The target is the Group II intron maturase-specific domain-containing protein, from Bacteria.

Target: MRDWKLQLKAEKDLTDLSNMFNSKIIGWINFYGKFYKSEMYSTLRHINKALIMWARKKYKRLARHKKRAEYFLGRIAKQNPKLFKHWELGIKPTAE

Starting binder, the first incumbent: NIIKKIKKKLKKISKEIKKQFKEAKKSKGSKKKKVMVFGMLYMADIVYFIAYFFGLDDDMDEDELDFLLDLIKIINKLLKKAKKIVKKDNQ

Predicted starting complex, target first:
């Protein structure tokens, strides 16, 4: 019950982050992704790690456990994969 | 104080990325080499944006500092590679 309220708030906050990141990610994938595939995937995974750290700071319920924050974001990415372009490509935080 | 040093590094990195984009645009290198350089610089800019966004927090734990330092290392490696290619083309 409490987790769904946190998820709704997080989805709104993540939309703001998406607006900042997606244009850069889309541009890079479209123009350079074919030439730098492995480096691209590595960089996109670092975006997920940064989002996990952001979530731990933003939401007190997630602050104490790295895995809890990762699973929280992974669940959102599973349910709403279009929120970030790299999530749509399958590069998502682990849901469990 | 370590956070202040990181913020100074990120400011210098931002300036260096912009400088290298300008130099790459003026480079007389082959089309293939220019795509390689621009790809490296674009990747460095994305990693910089990640570091900047999360590096402005004054309350970082050790894991977050290590992550941010790792991002800076990645950026500097990309900038070094790109600069080497551009410098070679201008000789």
């Amino acid at each position: 019950m409490r987790d769904w309220k946190l998820q709704l708030k997080a989805e709104k906050d993540l939309t703001d982050l998406s607006n900042m990141f997606n244009s850069k990610i889309i541009g890079w994938i479209n123009f350079y992704g074919k030439f730098y595939k492995s480096e691209m995937y590595s960089t996109l995974r670092h975006i997920n790690k940064a989002l996990i750290m952001w979530a731990r700071k933003k939401y007190k319920r997630l602050a104490r456990h790295k895995k809890r924050a990762e699973y929280f974001l992974g669940r959102i990415a599973k349910q709403n994969p279009k929120l970030f372009k790299h999530w749509e490509l399958g590069i998502k935080p682990t849901a469990e | 104080n370590i956070i202040k040093k990181i913020k100074k590094k990120l400011k210098k990195i931002s300036k260096e990325i912009k400088k290298q984009f300008k130099e790459a645009k003026k480079s007389k290198g082959s089309k293939k080499k220019k795509v390689m350089v621009f790809g490296m610089l674009y990747m460095a800019d994305i990693v910089y944006f990640i570091a900047y966004f999360f590096g402005l927090d004054d309350d970082m734990d050790e894991d977050e500092l290590d992550f941010l330092l790792d991002l800076i290392k990645i950026i500097n490696k990309l900038l070094k590679k790109a600069k080497k290619i551009v410098k070679k083309d201008n000789q």

Every structure and every binding effect described here comes from computation; none has been measured.

Round one takes Met40 to Leu, in the binder's helix 2, against the incumbent; computed outcome: positive for binding, by a plain margin. The old methionine makes only marginal contact with the target's Tyr36, while the new leucine rests properly against that ring. Both side chains are greasy and similar in size, but leucine is less floppy, so it may lose less freedom when held in place. Leu40 joins the incumbent.

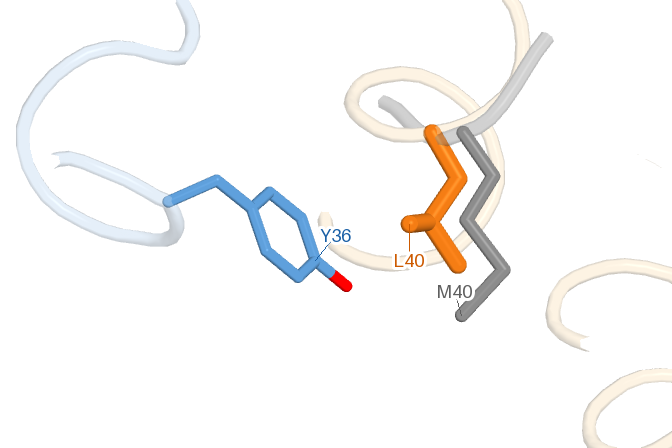
Binder Met40 to Leu beside the target's Tyr36, with the old side chain in gray, the new one in orange and the target in blue. These views use one predicted model apiece and draw its polar contacts as dashes; the discussion ignores those that don't recur across predictions.

Round two shortens an acid in helix 3, Glu64 to Asp. It seems that this change, when placed in the incumbent, is inconsequential for predicted binding. Glu64 lies along the target's Lys57 and forms a salt bridge with it. Asp64 keeps the salt bridge but touches Met53 instead of the lysine's chain. The negative charge is the same in both, which probably explains the even result. Glu64 stays.

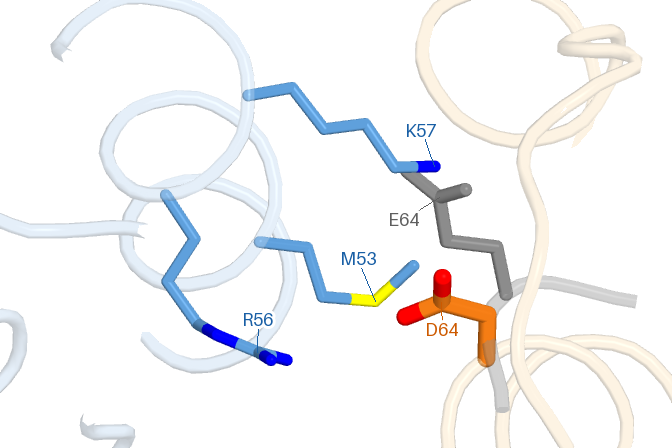
Binder Glu64 to Asp, shown with target residues Met53, Arg56 and Lys57.

Round three enlarges a helix 2 side chain, Val47 to Phe. The interaction between the target and this variant is predicted to be essentially unaffected. Val47 hardly reaches the target's Thr43; Phe47 covers both Thr43 and His46. Elsewhere, though, the binder's Phe53 loses its contact with Met20, and the binder's Lys81 loses a salt bridge with the target's Glu39. The gains and losses may simply offset each other. Val47 stays.

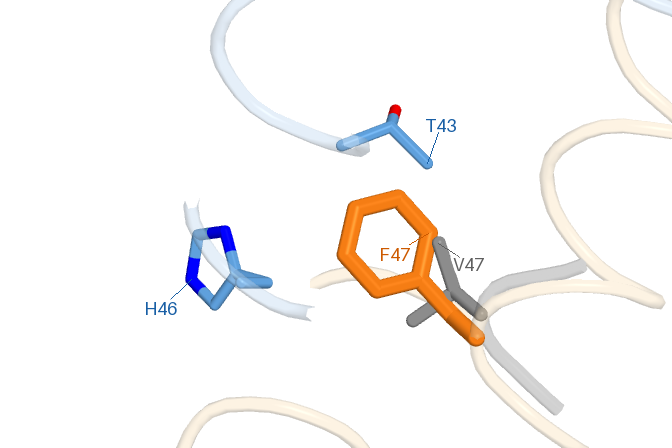
Binder Val47 to Phe, shown with target residues Thr43 and His46.

Round four pairs two helix 3 changes, Glu64 to Asp and Phe67 to Gln. With both introduced, the predicted affinity of the binder for the target falls sharply. Phe67 had covered His46, Lys49, Ala50 and Met53; Gln67 keeps only Lys49 and Met53. Asp64 now pairs with Arg56 rather than Lys57. Since Glu64 to Asp was neutral alone in this same incumbent, suspicion falls on position 67, where a polar side chain replaces a greasy ring. The incumbent is unchanged.

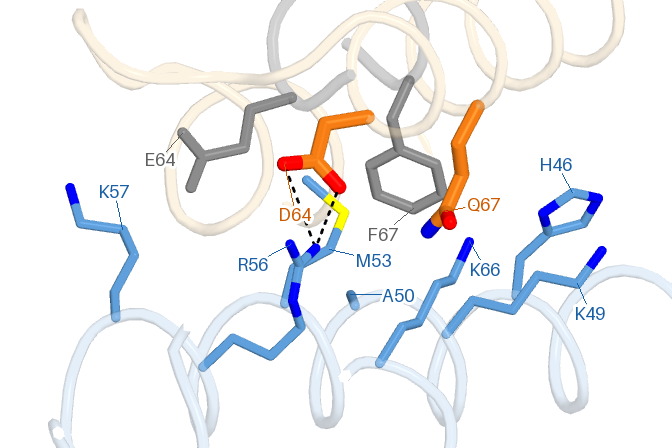
Binder Phe67 to Gln and Glu64 to Asp, shown with target residues including His46, Lys49, Ala50, Met53 and Lys57.

Round five trims an aromatic near the end of helix 2, Phe54 to Ile, against the incumbent; computed outcome: positive for binding, again plainly. Phe54 touches the target's Ala50 and Trp54. Ile54 keeps Ala50 and exchanges Trp54 for Met53, while the neighboring Phe53 gains Ala50 and gives up Met20. A smaller greasy side chain may simply fit better beside a residue as small as alanine. Ile54 joins the incumbent.

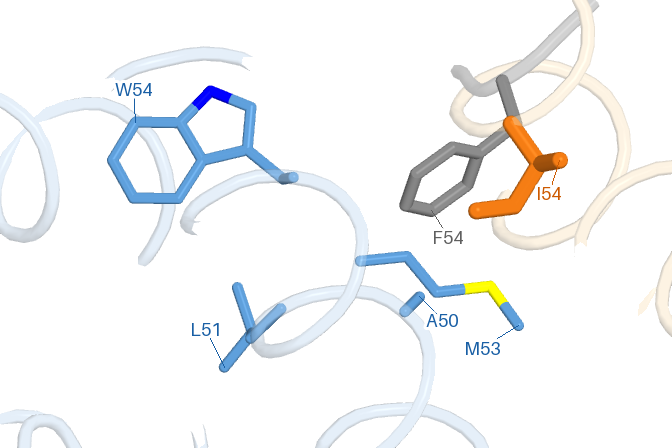
Binder Phe54 to Ile, shown with target residues Ala50, Leu51, Met53 and Trp54.

Round six puts two acids into helix 2, Met36 to Glu and Tyr42 to Asp. It seems that this pair, when placed in the incumbent, is strongly unfavorable to predicted binding. Tyr42 lies against the target's Trp28 and Tyr32; Asp42 scarcely meets Trp28. At position 36, the backbone hydrogen bond to Tyr36 disappears, although Glu36 still touches that residue. A short charged group is a poor substitute for an aromatic ring among other rings, but this round alone cannot divide the blame. Both original residues stay.

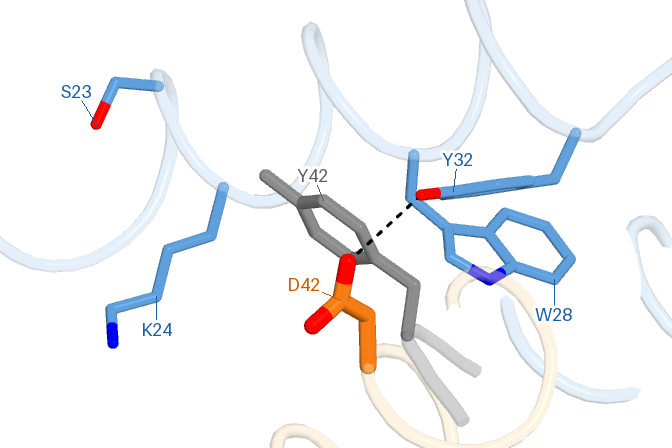
Binder Tyr42 to Asp, shown with target residues Ser23, Lys24, Trp28 and Tyr32.

Round seven makes a subtle swap in helix 2, Ile50 to Leu. The interaction between the target and this variant is predicted to suffer badly. Ile50 contacts His46 and Ile47; Leu50 keeps Ile47 but trades His46 for Phe21. The two side chains have the same atoms, branched differently, so shape may matter here. Even so, the contact changes look too modest to account for so large a drop. Ile50 stays.

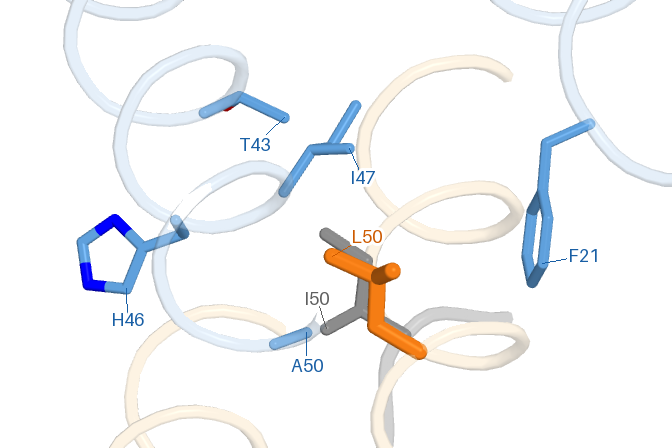
Binder Ile50 to Leu, shown with target residues Phe21, Thr43, His46, Ile47 and Ala50.

Round eight makes the same kind of swap one helical turn earlier, Ile46 to Leu. With it introduced, the predicted affinity of the binder for the target holds roughly steady. Ile46 touches Lys24, Trp28 and Thr43, and Leu46 keeps all but Trp28. Nearby, the binder's Val47 picks up Thr43. Greasy character and size are preserved, which may be enough at this position. Ile46 stays.

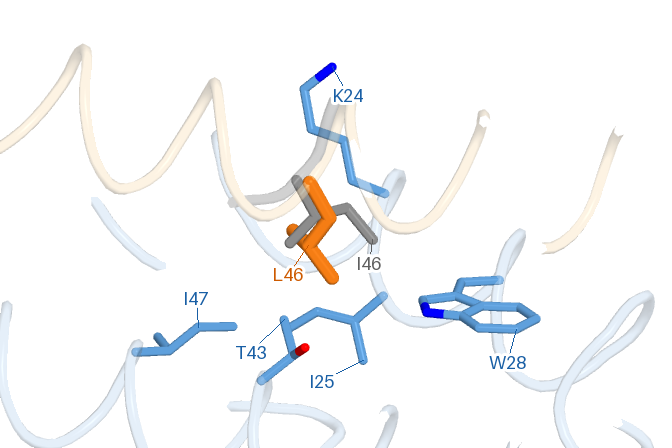
Binder Ile46 to Leu, shown with target residues Lys24, Ile25, Trp28, Thr43 and Ile47.

Round nine combines Ile54 to Val in helix 2 with Leu68 to Ile in helix 3, against the incumbent; computed outcome: positive for binding, by a plain margin. Val54 still rests on the target's Ala50 but lets go of Met53. Residue 68 has no steady contact with the target before or after, so any effect it has would be indirect. The contacts do not show where the gain comes from, and the two changes are never separated. Both Val54 and Ile68 join the incumbent.

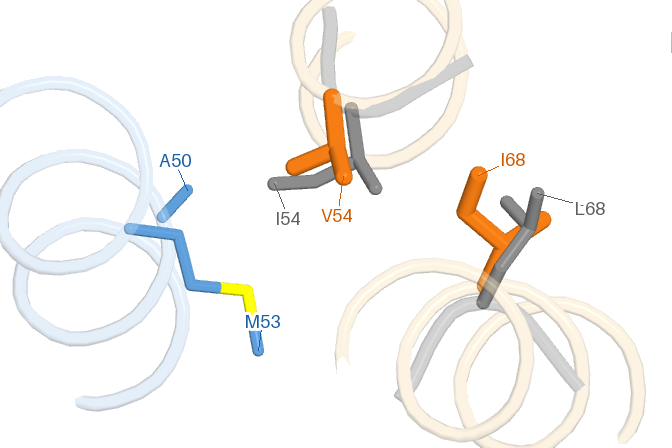
Binder Ile54 to Val and Leu68 to Ile, shown with target residues Ala50 and Met53.

Round ten tries Met36 to Glu by itself. It seems that this change, when placed in the incumbent, is inconsequential for predicted binding. Met36 offers the target's Tyr36 a hydrogen bond from its backbone. Glu36 also hydrogen-bonds to Tyr36 and lies against both Phe35 and Tyr36, while the binder's Met43 loses Tyr36. An acid is evidently tolerated here in the model. That shifts suspicion for round six toward Tyr42 to Asp, though the incumbent has changed since then. Met36 stays.

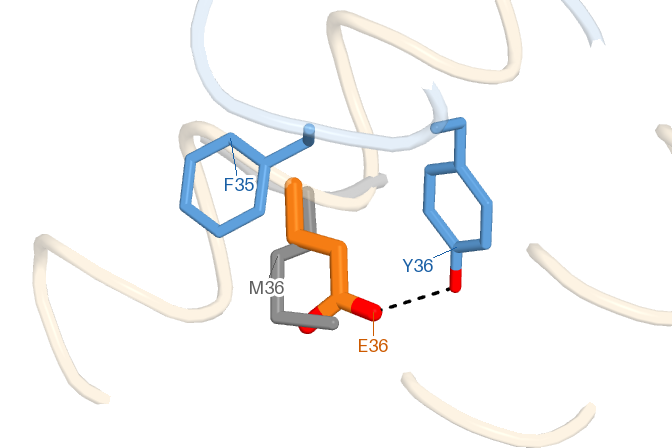
Binder Met36 to Glu, shown with target residues Phe35 and Tyr36.

Round eleven joins Val47 to Phe in helix 2 with Phe67 to Glu in helix 3. The interaction between the target and this double variant is predicted to suffer, to a plain degree. Phe47 again covers Thr43 and His46. Glu67 gains a salt bridge with Lys49 and a hydrogen bond to His46, but no longer touches Ala50. The new charge pairing apparently does not repay the loss of the ring, though this pair alone cannot prove it. The incumbent is unchanged.

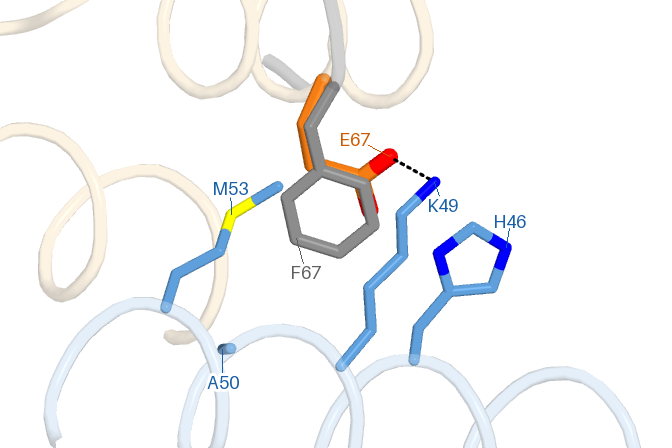
Binder Phe67 to Glu, shown with target residues His46, Lys49, Ala50 and Met53.

Round twelve joins two helix 2 changes, Met36 to Glu and Val47 to Phe. With both introduced, the predicted affinity of the binder for the target falls, again to a plain degree. Glu36 keeps the backbone hydrogen bond to Tyr36, and Phe47 gains Thr43 and His46. Yet two salt bridges vanish elsewhere: the binder's Asp61 with Lys57, and its Lys81 with Glu39. Each change was about neutral alone, Val47 to Phe in an earlier incumbent, so the cost may lie in the combination. The incumbent is unchanged.

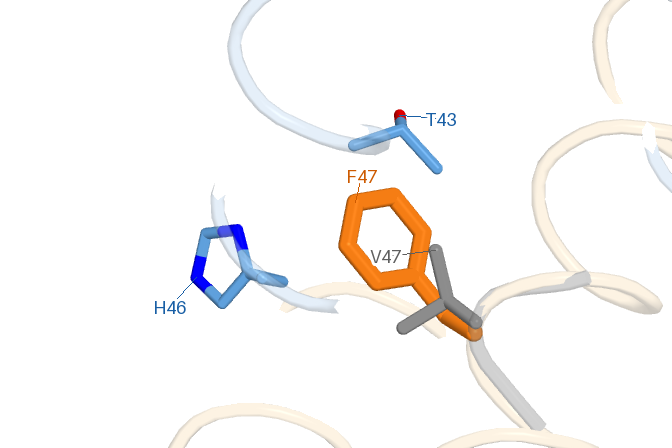
Binder Val47 to Phe, shown with target residues Thr43 and His46.

Round thirteen tests Phe67 to Glu alone against the incumbent; computed outcome: strongly negative for binding. Glu67 hydrogen-bonds to His46 and still touches Lys49 and Met53, but Ala50 is lost, as is the distant salt bridge between the binder's Asp61 and Lys57. This isolates position 67 as a source of harm. A charged side chain likely gives up greasy contact that a hydrogen bond cannot replace. Phe67 stays.

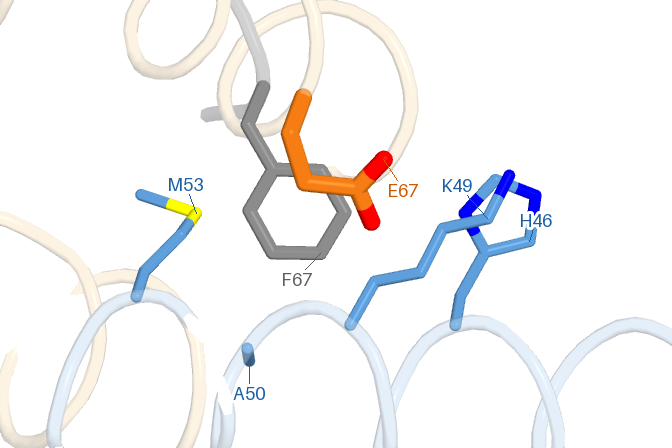
Binder Phe67 to Glu on its own, shown with target residues His46, Lys49, Ala50 and Met53.

Round fourteen adds a helix 2 change to that one: Gly39 to Pro with Phe67 to Glu. It seems that this pair, when placed in the incumbent, is strongly unfavorable to predicted binding. Pro39 keeps the backbone hydrogen bond to Trp28 and adds contact with Tyr32, but the binder settles in a shifted position, and its Val35 and Phe38 both lose Tyr32. Phe67 to Glu is already harmful alone, so the proline's own effect remains unknown. The incumbent is unchanged.

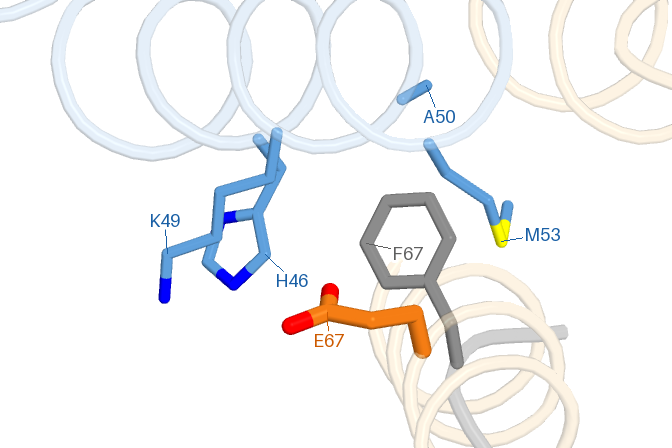
Binder Phe67 to Glu from the pair with Gly39 to Pro, shown with target residues His46, Lys49, Ala50 and Met53.

Round fifteen enlarges a helix 3 side chain, Leu71 to Phe. The interaction between the target and this variant is predicted to suffer badly. Leu71 touches only His46, whereas Phe71 reaches Ala50 as well. But the whole binder shifts, and its Met43 loses Tyr36 and Glu39 while Ile46 loses Ile25. The larger ring may be too bulky here, costing more across the interface than it earns locally. Leu71 stays.

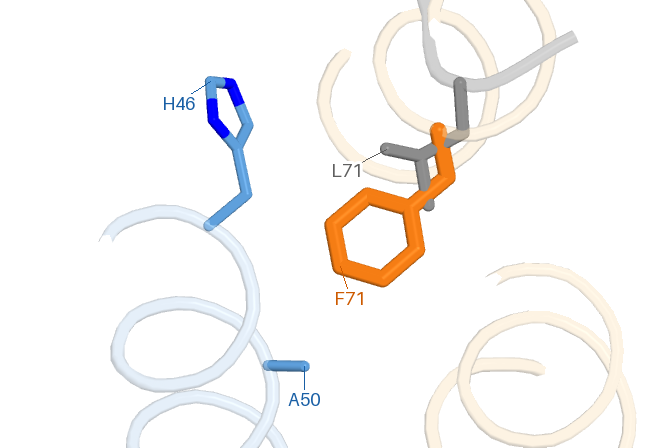
Binder Leu71 to Phe, shown with target residues His46 and Ala50.

Round sixteen adds a single hydroxyl in helix 2, Phe49 to Tyr. With it introduced, the predicted affinity of the binder for the target falls sharply. Phe49 lies against Met20, Phe21 and Lys24; Tyr49 keeps the last two but loses Met20. The ring remains, so the added polar group is the likely culprit beside such greasy neighbors. Phe49 stays.

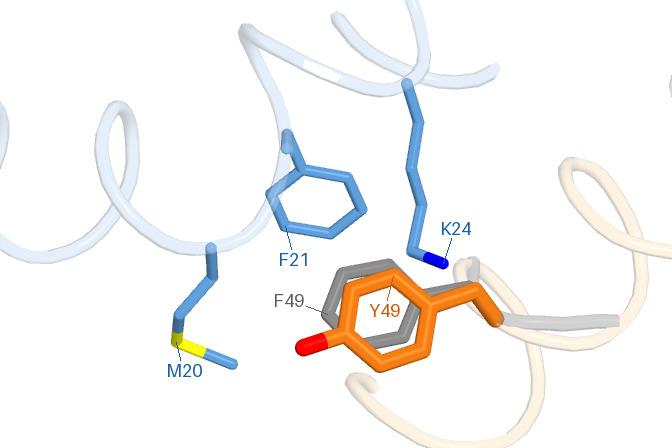
Binder Phe49 to Tyr, shown with target residues Met20, Phe21 and Lys24.

Round seventeen sets Met43 to Ile, in helix 2, against the incumbent; computed outcome: about flat for binding. Met43 reaches Trp28, Tyr36 and Glu39, whereas Ile43 touches only the target's Met40. The backbone hydrogen bond from the binder's Gly39 to Trp28 also goes. Losing so much with so little effect is surprising, and the contacts do not explain it. Met43 stays.

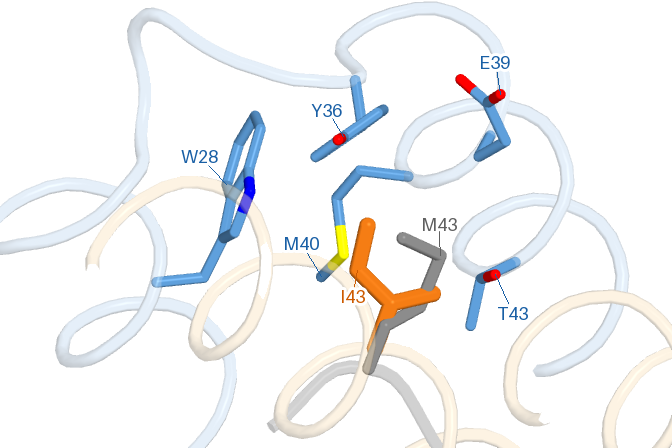
Binder Met43 to Ile, shown with target residues Trp28, Tyr36, Glu39, Met40 and Thr43.

Round eighteen returns to helix 3 with Phe67 to Val. It seems that this change, when placed in the incumbent, is strongly unfavorable to predicted binding. Val67 stays greasy and keeps Lys49 and Met53, but it loses His46 and Ala50. Being greasy is therefore not enough; the size of the phenylalanine ring probably matters too. Phe67 stays.

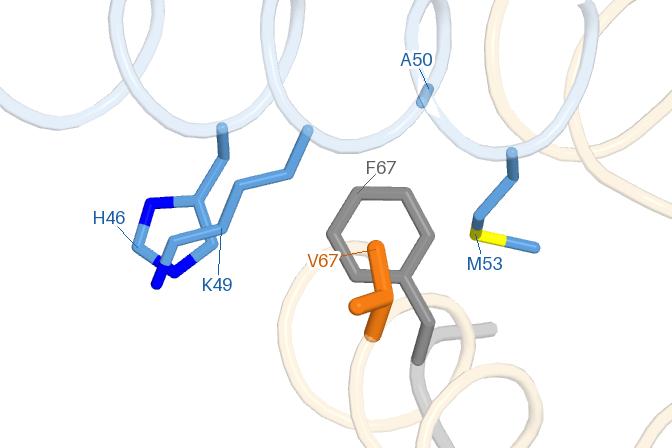
Binder Phe67 to Val, shown with target residues His46, Lys49, Ala50 and Met53.

Round nineteen places an acid in helix 2, Leu40 to Glu. The interaction between the target and this variant is predicted to suffer badly. Leu40 rests against Tyr36, while Glu40 has no steady contact with the target at all, and the binder's Val35 and Phe38 both lose Tyr32. A charged group probably gains little from a spot that rewards greasy contact. Leu40 stays.

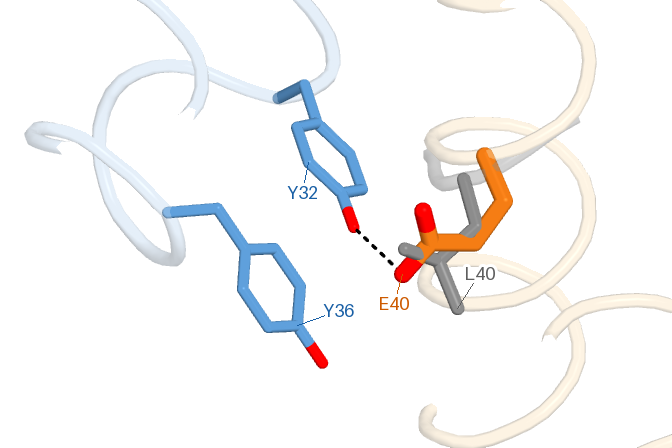
Binder Leu40 to Glu, shown with target residues Tyr32 and Tyr36.

The best design overall is therefore the incumbent from round nine, carrying Met40 to Leu, Phe54 to Val and Leu68 to Ile. It is predicted to bind far better than the starting binder.

Best design: NIIKKIKKKLKKISKEIKKQFKEAKKSKGSKKKKVMVFGLLYMADIVYFIAYFVGLDDDMDEDELDFILDLIKIINKLLKKAKKIVKKDNQ

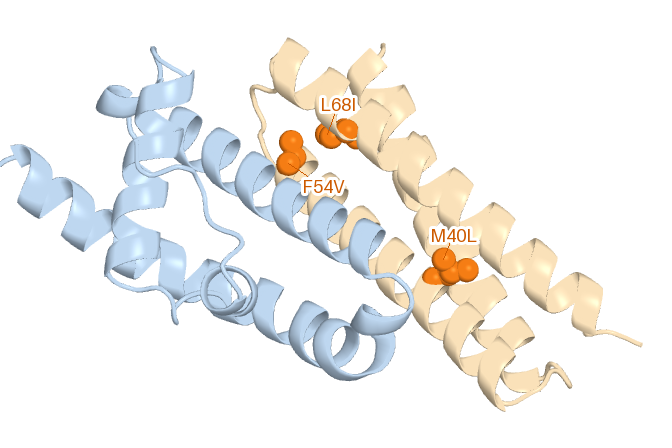
The whole modelled complex, with the target in pale blue, the binder in pale orange and the side chains that differ from the start as orange spheres.

What the predictions favor for this target is a greasy helix 2, supported by a few well-placed residues on helix 3. Position 67 is the clearest case: it wants phenylalanine, because glutamate and valine each fail alone and glutamine fails alongside a change that was neutral by itself. Position 49 also wants phenylalanine, without tyrosine's hydroxyl. Position 50 prefers isoleucine to leucine, and position 71 prefers leucine to the bulkier phenylalanine. Position 40 favors leucine over methionine and rejects glutamate.

At position 54, facing Ala50, smaller is better than phenylalanine. Isoleucine helps alone; valine's further gain arrives together with Leu68 to Ile, so its share is uncertain. Tyr42, against Trp28 and Tyr32, looks worth keeping, though its replacement by aspartate was tested only in a pair.

Positions 36, 43, 46, 47 and 64 tolerate the single changes tried, but tolerance does not always add up, as Met36 to Glu with Val47 to Phe shows. Around the edge, the binder's Asp57, Asp61 and Glu64 pair with the target's Lys57, and Asp63 with Lys66. Acids suit these lysines by charge, although only Glu64 was varied. The main thing to avoid is trading greasy contact at positions 40 or 67 for charge: even a new salt bridge with Lys49 did not rescue the loss of Phe67.